The target, an FMN-binding protein from Thalassolituus (possibly a single domain of it): MSSNVKTLWLQAEQKQEAQRVANIELRQARIKYWQAGDTCLWILSDIGKERPITFAVVTRAQKIERMEVMVFREARGDEIRLPAYTAQFVDQTLTDDGELSRHVDGISGATYSVRTMKRIARLALLLDRWITPNNASTVVGAE

The starting design, a 75-residue minibinder: EKEAEKLMKELAKLLKILFEVFGPPGASAKAEKALLKVVEKLATPSEEESEDDIEDRYDKVHEAFDKYMKKVEAQ

Modelled complex:
């Protein structure tokens, strides 16, 4: 019986897709995640304005169930952690064009934080798609 | 002190997510509190916080949670 901790070993094509679709450069060789059934927990970081923001994203069946800010390292822009704001990411999916399926409001004065949060949301949905056998090839781009 | 307090809030948030998403219904608050005490010893702040330090800390929280879940399932 293995633990619920899983490892996704990243392929070059996946890193290229992450940059194209989510505008995130993945430099690591692998991503650890936690999974039970269809539900996964991803701990993901990307730069905000000057410093990384760390998120927890829960996905299930290619949909975001929950998104939380875990570590925020800047003086401004942490409005994205408010529950009313994070609720906009619940039920988000990734379209065939690689966009979030539902509108996400901006926040005046937190433009970088909002942008980063949306990039991480797209990345988490890509990751869930890559580990899902039936849909692993649909977002890779070139047919 | 202040850094340790912030770190404990962060770990409590992670455990809350784990219990709410993966944990058994109905008993999570007491078990969550007990498990937070266990991870407190494992999550001592370092002088320098690197990217890998955060990942290692979260891995240890997950290990503690997995251990708890195995005990619950064995009962």
């Amino acid at each position: 019986m293995s633990s619920n901790v899983k490892t996704l070993w990243l392929q070059a094509e996946q890193k290229q897709e992450a940059q194209r679709v989510a505008n995130i450069e993945l430099r690591q060789a692998r991503i650890k995640y936690w999974q039970a059934g269809d539900t996964c927990l991803w701990i993901l970081s990307d730069i905000g304005k000057e410093r990384p923001i760390t998120f927890a994203v829960v996905t299930r069946a290619q949909k975001i169930e929950r998104m939380e800010v875990m570590v925020f390292r800047e003086a401004r822009g942490d409005e994205i952690r408010l529950p009313a704001y994070t609720a906009q990411f619940v039920d988000q999916t990734l379209t065939d064009d690689g966009e979030l399926s539902r509108h996400v409001d901006g926040i005046s004065g937190a433009t970088y934080s909002v942008r980063t949060m949306k990039r991480i949301a797209r990345l988490a949905l890509l990751l869930d798609r890559w580990i899902t056998p039936n849909n692993a090839s649909t977002v890779v781009g070139a047919e | 002190e202040k850094e340790a307090e912030k770190l404990m809030k962060e770990l409590a948030k992670l455990l809350k997510i784990l219990f709410e998403v993966f944990g058994p219904p109905g008993a999570s608050a007491k078990a969550e509190k007990a498990l937070l005490k266990v991870v407190e010893k494992l999550a001592t702040p370092s002088e320098e916080e690197s990217e890998d330090d955060i990942e290692d800390r979260y891995d240890k929280v997950h290990e503690a949670f997995d251990k708890y879940m195995k005990k619950v399932e064995a009962q």

The site lay mainly on the target's β-strands. W34, L41, I43, V58, M70 and V71 formed a hydrophobic surface, bordered by charged residues including K32, R66 and E68.

The binder met this surface with two helices. Its helix 1 placed I17, L18 and F22 on target L41, and V21 on target V58, while binder E20 paired with target R66. Its helix 3 set Y58 on target I43 and H62 on target W34, with binder E55 and D59 forming salt bridges to target R30 and K32, respectively.

All structures and effects on binding described here were computed predictions, not measurements.

## Step 1: Positions 10 and 13

Changing E to N at position 10 and K to S at position 13 made the design rank far worse than the start, which remained the current lead. Binder E10 had rested on target V71, while binder K13 lay against target M70 and hydrogen-bonded to the V69 backbone. The shorter side chains may have lacked the reach, but the variant could not be placed reliably, and neither mutation could be singled out.

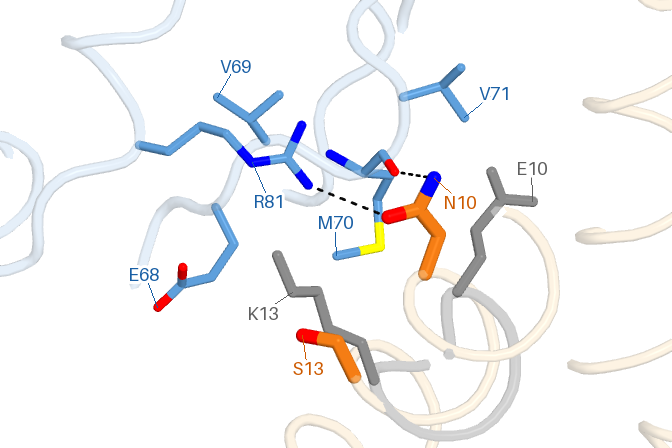
E to N at position 10 and K to S at position 13, with old side chains in gray, new ones in orange, and target E68, V69, M70, V71 and R81 in blue. Each close-up shows one of several predicted models, with close polar atoms joined by dashes; only those that persist from model to model count as bonds in the text.

## Step 2: Position 17

The mutation of I to W at position 17 ranked far worse and was dropped. Binder I17 had fitted against target L41 and E68. A bulky indole may have been too large for that space, though no dependable binding mode emerged to confirm this.

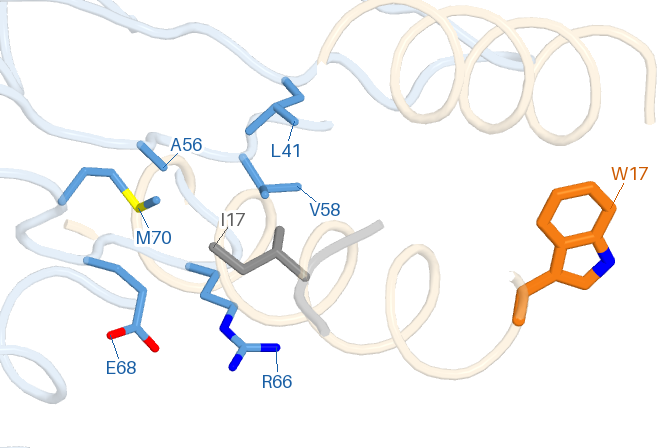
I to W at position 17, laid onto the earlier design's pose, beside target L41, V58, E68 and M70.

## Step 3: Position 17 again

With I to K at position 17, the design also ranked far worse, leaving the start in place. The binder's placement was again uncertain. Lysine would bring a charge to where isoleucine had covered target L41, so the two substitutions together suggested a need for a nonpolar side chain of moderate size.

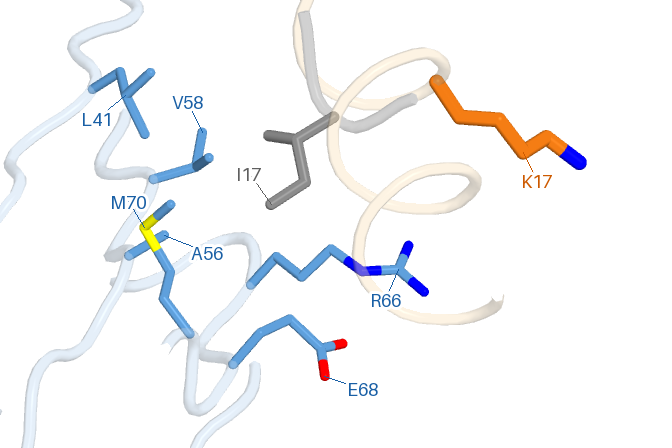
I to K at position 17, with target L41, V58, R66, E68 and M70.

## Step 4: Position 13

Mutating K to T at position 13 gave a design that ranked better and became the current lead. Threonine kept the contact with target M70 but gave up the hydrogen bond to the V69 backbone. Elsewhere, binder E51 gained a hydrogen bond to target S45, binder E10 reached target M70, and binder L18 left target L41. The benefit may have come from this wider resettling.

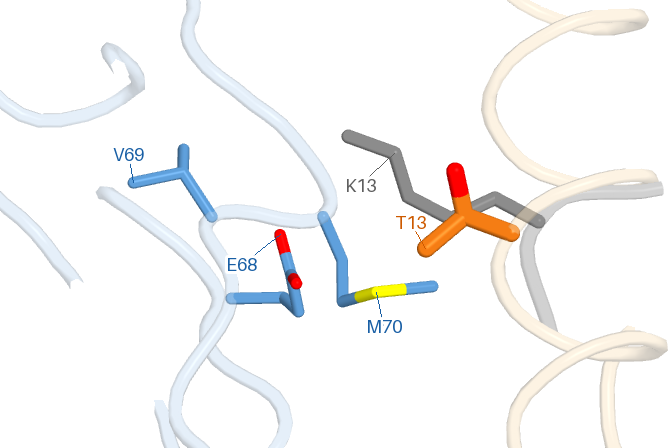
K to T at position 13, next to target E68, V69 and M70.

## Step 5: Positions 14 and 59

Together, L to I at position 14 and D to Q at position 59 ranked far worse than the current lead and were discarded. Binder L14 had only grazed target L41 and M70, whereas binder D59 had a salt bridge to target K32. Neutralizing that charge could have been costly, as could adding a β-branched residue to helix 1. Without a trustworthy model of the complex, the cause stayed open.

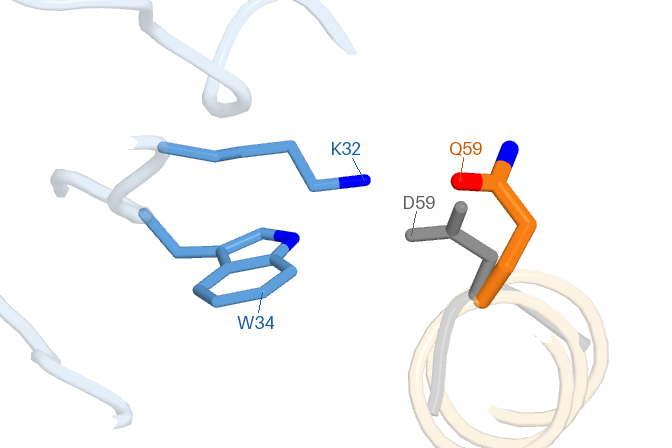
D to Q at position 59, superimposed on the earlier design's pose, with target K32 and W34.

## Step 6: Positions 55 and 63

The design carrying E to M at position 55 and E to D at position 63 ranked better, and both mutations were kept. Binder E55 had formed salt bridges with target R30 and K32, and methionine instead settled against target W34 and I43. Position 63 had no consistent contact in either form. Covering more hydrophobic surface was therefore the likelier explanation, although the methionine was never tested alone.

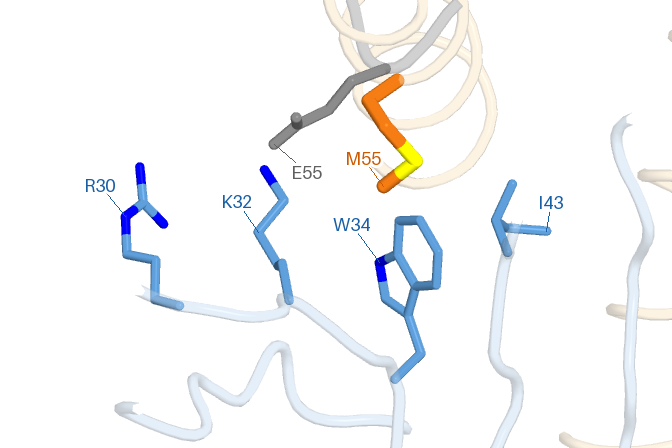
E to M at position 55, among target R30, K32, W34 and I43.

## Step 7: Positions 13 and 21

Reverting T to K at position 13 while changing V to T at position 21 ranked better, and this pair was carried forward. Binder K13 recovered its hydrogen bond to the backbone of target V69. Binder T21 stayed on target V58 without valine's contact with T39, and binder M55 picked up target K32. Since threonine had outranked lysine in step 4, either T21 supplied the gain or the preference at position 13 depended on the surrounding sequence.

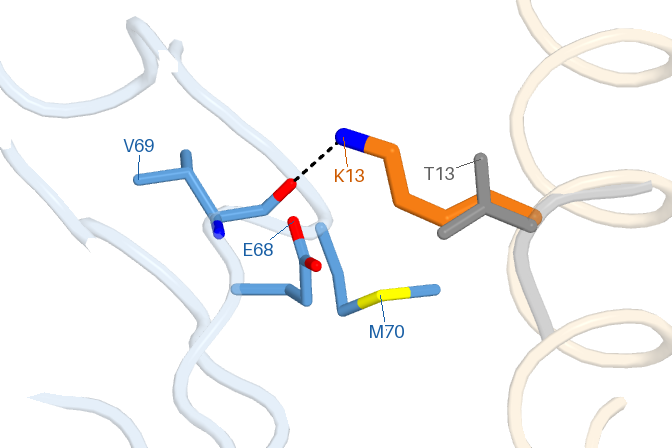
T to K at position 13, alongside target E68, V69 and M70.

## Step 8: Positions 51 and 58

After E to S at position 51 and Y to R at position 58, the design ranked far worse, so the current lead stood. Binder E51 had hydrogen-bonded to target S45 and T54 and paired with target R73, and serine kept none of this. Binder Y58 had covered target W34, I43 and M70. Arginine retained only I43 and brought its positive charge near target R73, and the binder shifted. Lost anchoring, reduced packing and repulsion could all have contributed.

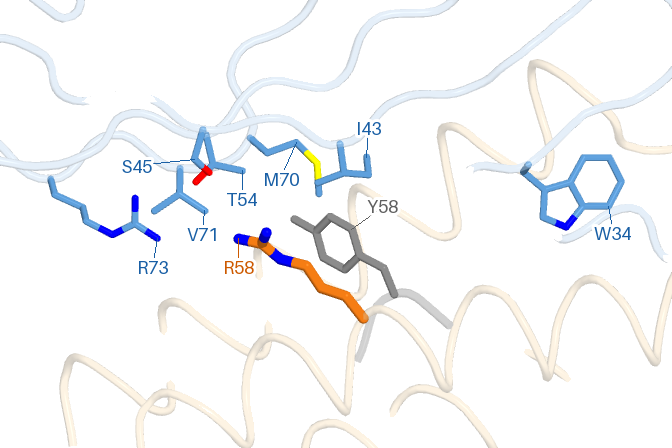
Y to R at position 58, facing target W34, I43, M70 and R73.

## Step 9: Positions 10, 54 and 59

This step combined E to Y at position 10, I to V at position 54 and D to E at position 59; it ranked far worse and was set aside. Binder Y10 leaned more fully on target M70 and V71 than glutamate had, and position 54 remained marginal. Binder E59 preserved the salt bridge to target K32 and added packing against it. These contacts did not explain the drop.

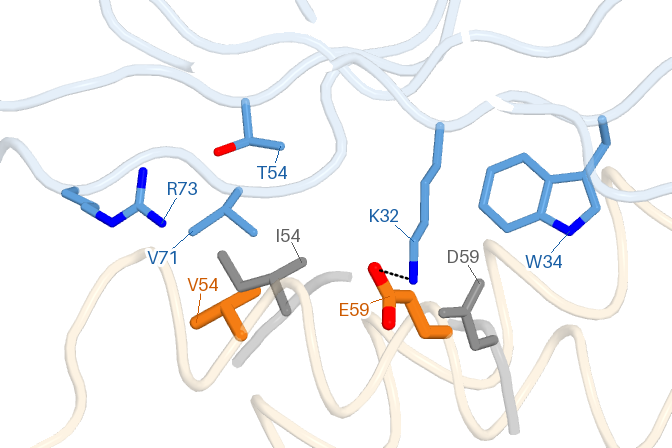
D to E at position 59 and I to V at position 54, with target K32, W34, T54, V71 and R73.

## Step 10: Positions 51, 59 and 73

The combination of E to H at position 51, D to E at position 59 and E to R at position 73 ranked better and took over as the current lead. Binder H51 gave up glutamate's links to target T54 and R73, but kept the S45 hydrogen bond, added one to the I43 backbone, and lay along I43, L44 and S45. Binder E59 held target K32 while also reaching W34. Binder R73 hydrogen-bonded to the backbone of target M1 and touched S2, though contacts with a chain end deserve caution. Each mutation added contacts, so none could take sole credit.

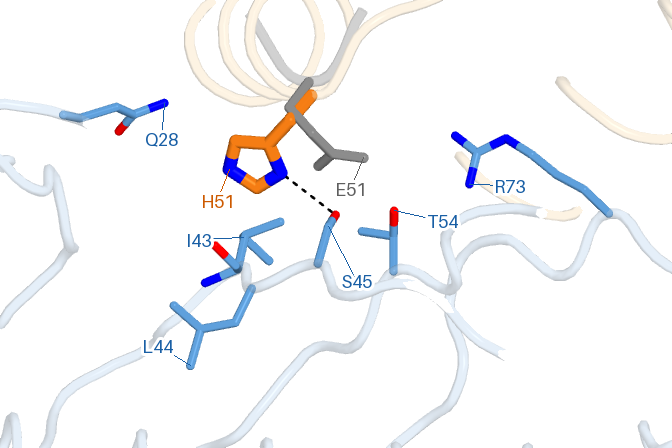
E to H at position 51, beside target I43, L44, S45, T54 and R73.

## Step 11: Position 10

On its own, E to N at position 10 ranked far worse and was not kept. Binder E10 had only brushed target M70 and V71, and asparagine gained a hydrogen bond to the M70 backbone. Farther away, however, binder E59 lost target W34 and binder R73 lost its bond to target M1. Glutamate may have mattered through its charge or its stronger helix preference, neither of which its light contacts would reveal.

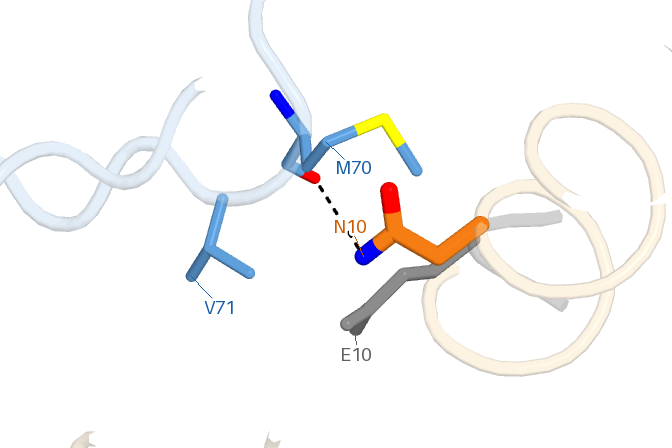
E to N at position 10, near target M70 and V71.

## Step 12: Positions 20 and 27

The ranking was essentially unchanged by E to D at position 20 with A to P at position 27, and the current lead was retained. The shorter binder D20 still formed the salt bridge to target R66, and position 27, in a loop, made no lasting contact before or after. Either acid appeared able to serve at position 20.

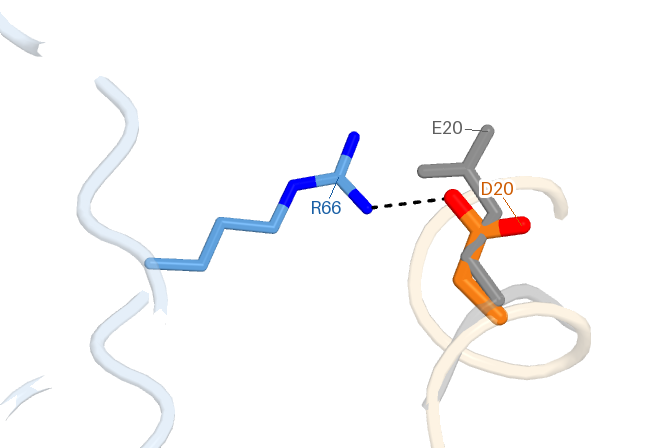
E to D at position 20, opposite target R66.

## Step 13: Positions 10, 51 and 56

A variant with E to Y at position 10, H to E at position 51 and D to K at position 56 ranked far worse and went no further. Binder Y10 rested on target V71, and position 56 had no steady partner. Binder E51 kept target S45 but lacked histidine's hold on I43 and L44, while binder M55 and E59 both came off target W34. Looser helix 3 packing was a plausible cause, though the tyrosine shared with step 9 was also suspect.

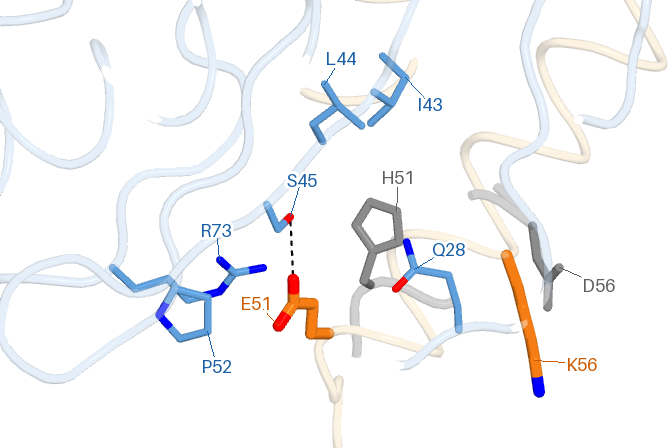
H to E at position 51 and D to K at position 56, with target I43, L44, S45 and R73.

## Step 14: Positions 54 and 62

Pairing I to V at position 54 with H to M at position 62 ranked worse, and neither was adopted. Position 54 stayed at the fringe of the interface. Binder H62 had hydrogen-bonded to target S3 and rested on W34, whereas methionine spread across target K32, Y33 and W34. The binder moved, taking its I17 off target L41 and its H51 off target I43, losses that may have outweighed the new packing.

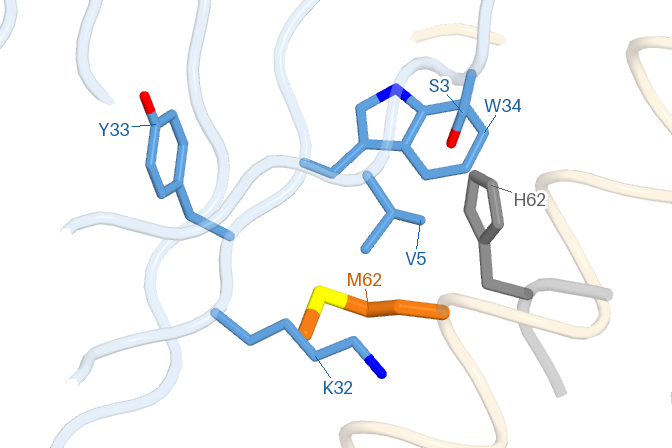
H to M at position 62, with target S3, V5, K32, Y33 and W34.

## Step 15: Positions 10 and 49

When E to Y at position 10 came with E to N at position 49, the design ranked far worse and the current lead held. Binder Y10 again sat on target V71, while N49 lost glutamate's faint contact with target R73. Binder H51 also lost its packing against target I43 and L44. Every variant containing Y10 had dropped steeply, which implicated the tyrosine without isolating it.

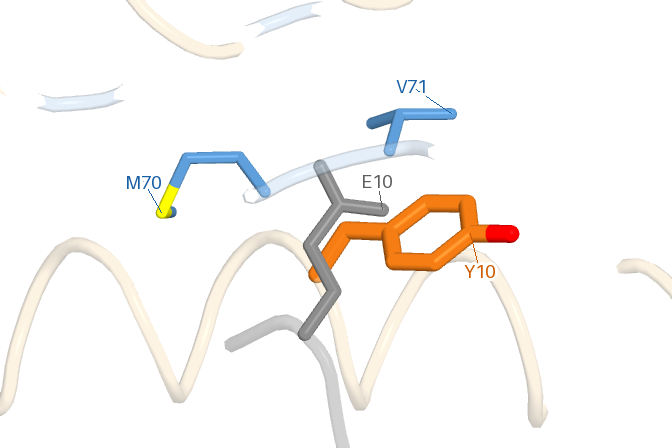
E to Y at position 10, beside target M70 and V71.

## Step 16: Position 62

Made alone, H to M at position 62 ranked worse and was rejected. As in step 14, methionine exchanged the hydrogen bond to target S3 for broader packing on K32, Y33 and W34. The binder again shifted, and its I17 and H51 lost their packing on target L41 and I43. This mutation was thus enough to lower the ranking without V54, suggesting that histidine helped set the binder's orientation.

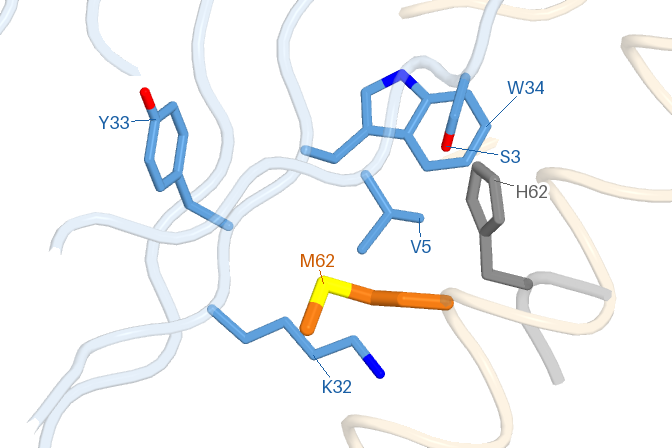
H to M at position 62 as a single mutation, near target S3, K32, Y33 and W34.

## The final design

The best design was the one from step 10, which ranked far better than the start: EKEAEKLMKELAKLLKILFETFGPPGASAKAEKALLKVVEKLATPSEEESHDDIMDRYEKVHDAFDKYMKKVRAQ

It carried V to T at position 21, E to H at position 51, E to M at position 55, D to E at position 59, E to D at position 63 and E to R at position 73. Its interface was predicted with confidence.

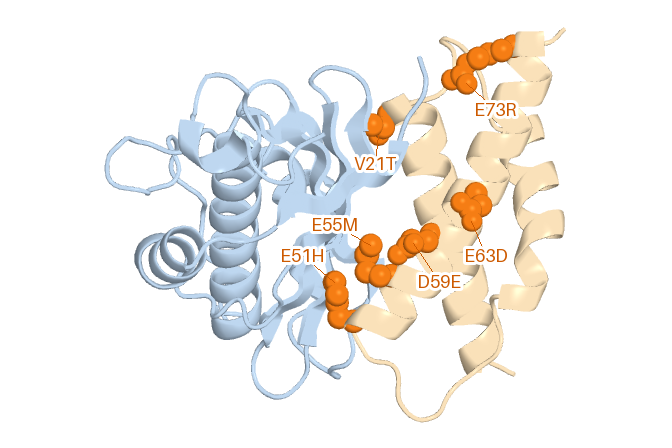
The whole final complex, with the target in pale blue, the binder in pale orange, and side chains that differ from the start as orange spheres.

## What the predictions favored

On helix 1, the predictions favored a medium-sized hydrophobic residue at position 17, with isoleucine against target L41 and M70. Binder F22, never varied, covered target W34, A36 and L41. Either acid at position 20 paired with target R66, and threonine at position 21 was compatible with target V58. At position 13, lysine and threonine both reached target M70, and each appeared in an improved design. Glutamate was preferred at position 10 despite its slight contact.

On helix 3, the best arrangement placed binder M55 and Y58 over the hydrophobic patch around target I43, flanked by polar anchors. These were binder H51 at the target I43 backbone and S45, an acid at position 59 facing target K32, and binder H62 at target S3 and W34. The individual value of binder T21, D63 and R73 remained unknown, and the gains with H51, M55 and E59 likewise came only in combinations.

The clearest things to avoid were tryptophan or lysine at position 17, asparagine at position 10 and methionine at position 62. Combined mutations also cautioned against tyrosine at position 10, a neutral residue at position 59, and serine at position 51 together with arginine at position 58. Extra local contacts often failed to improve predicted binding when contacts elsewhere along the two helices were lost.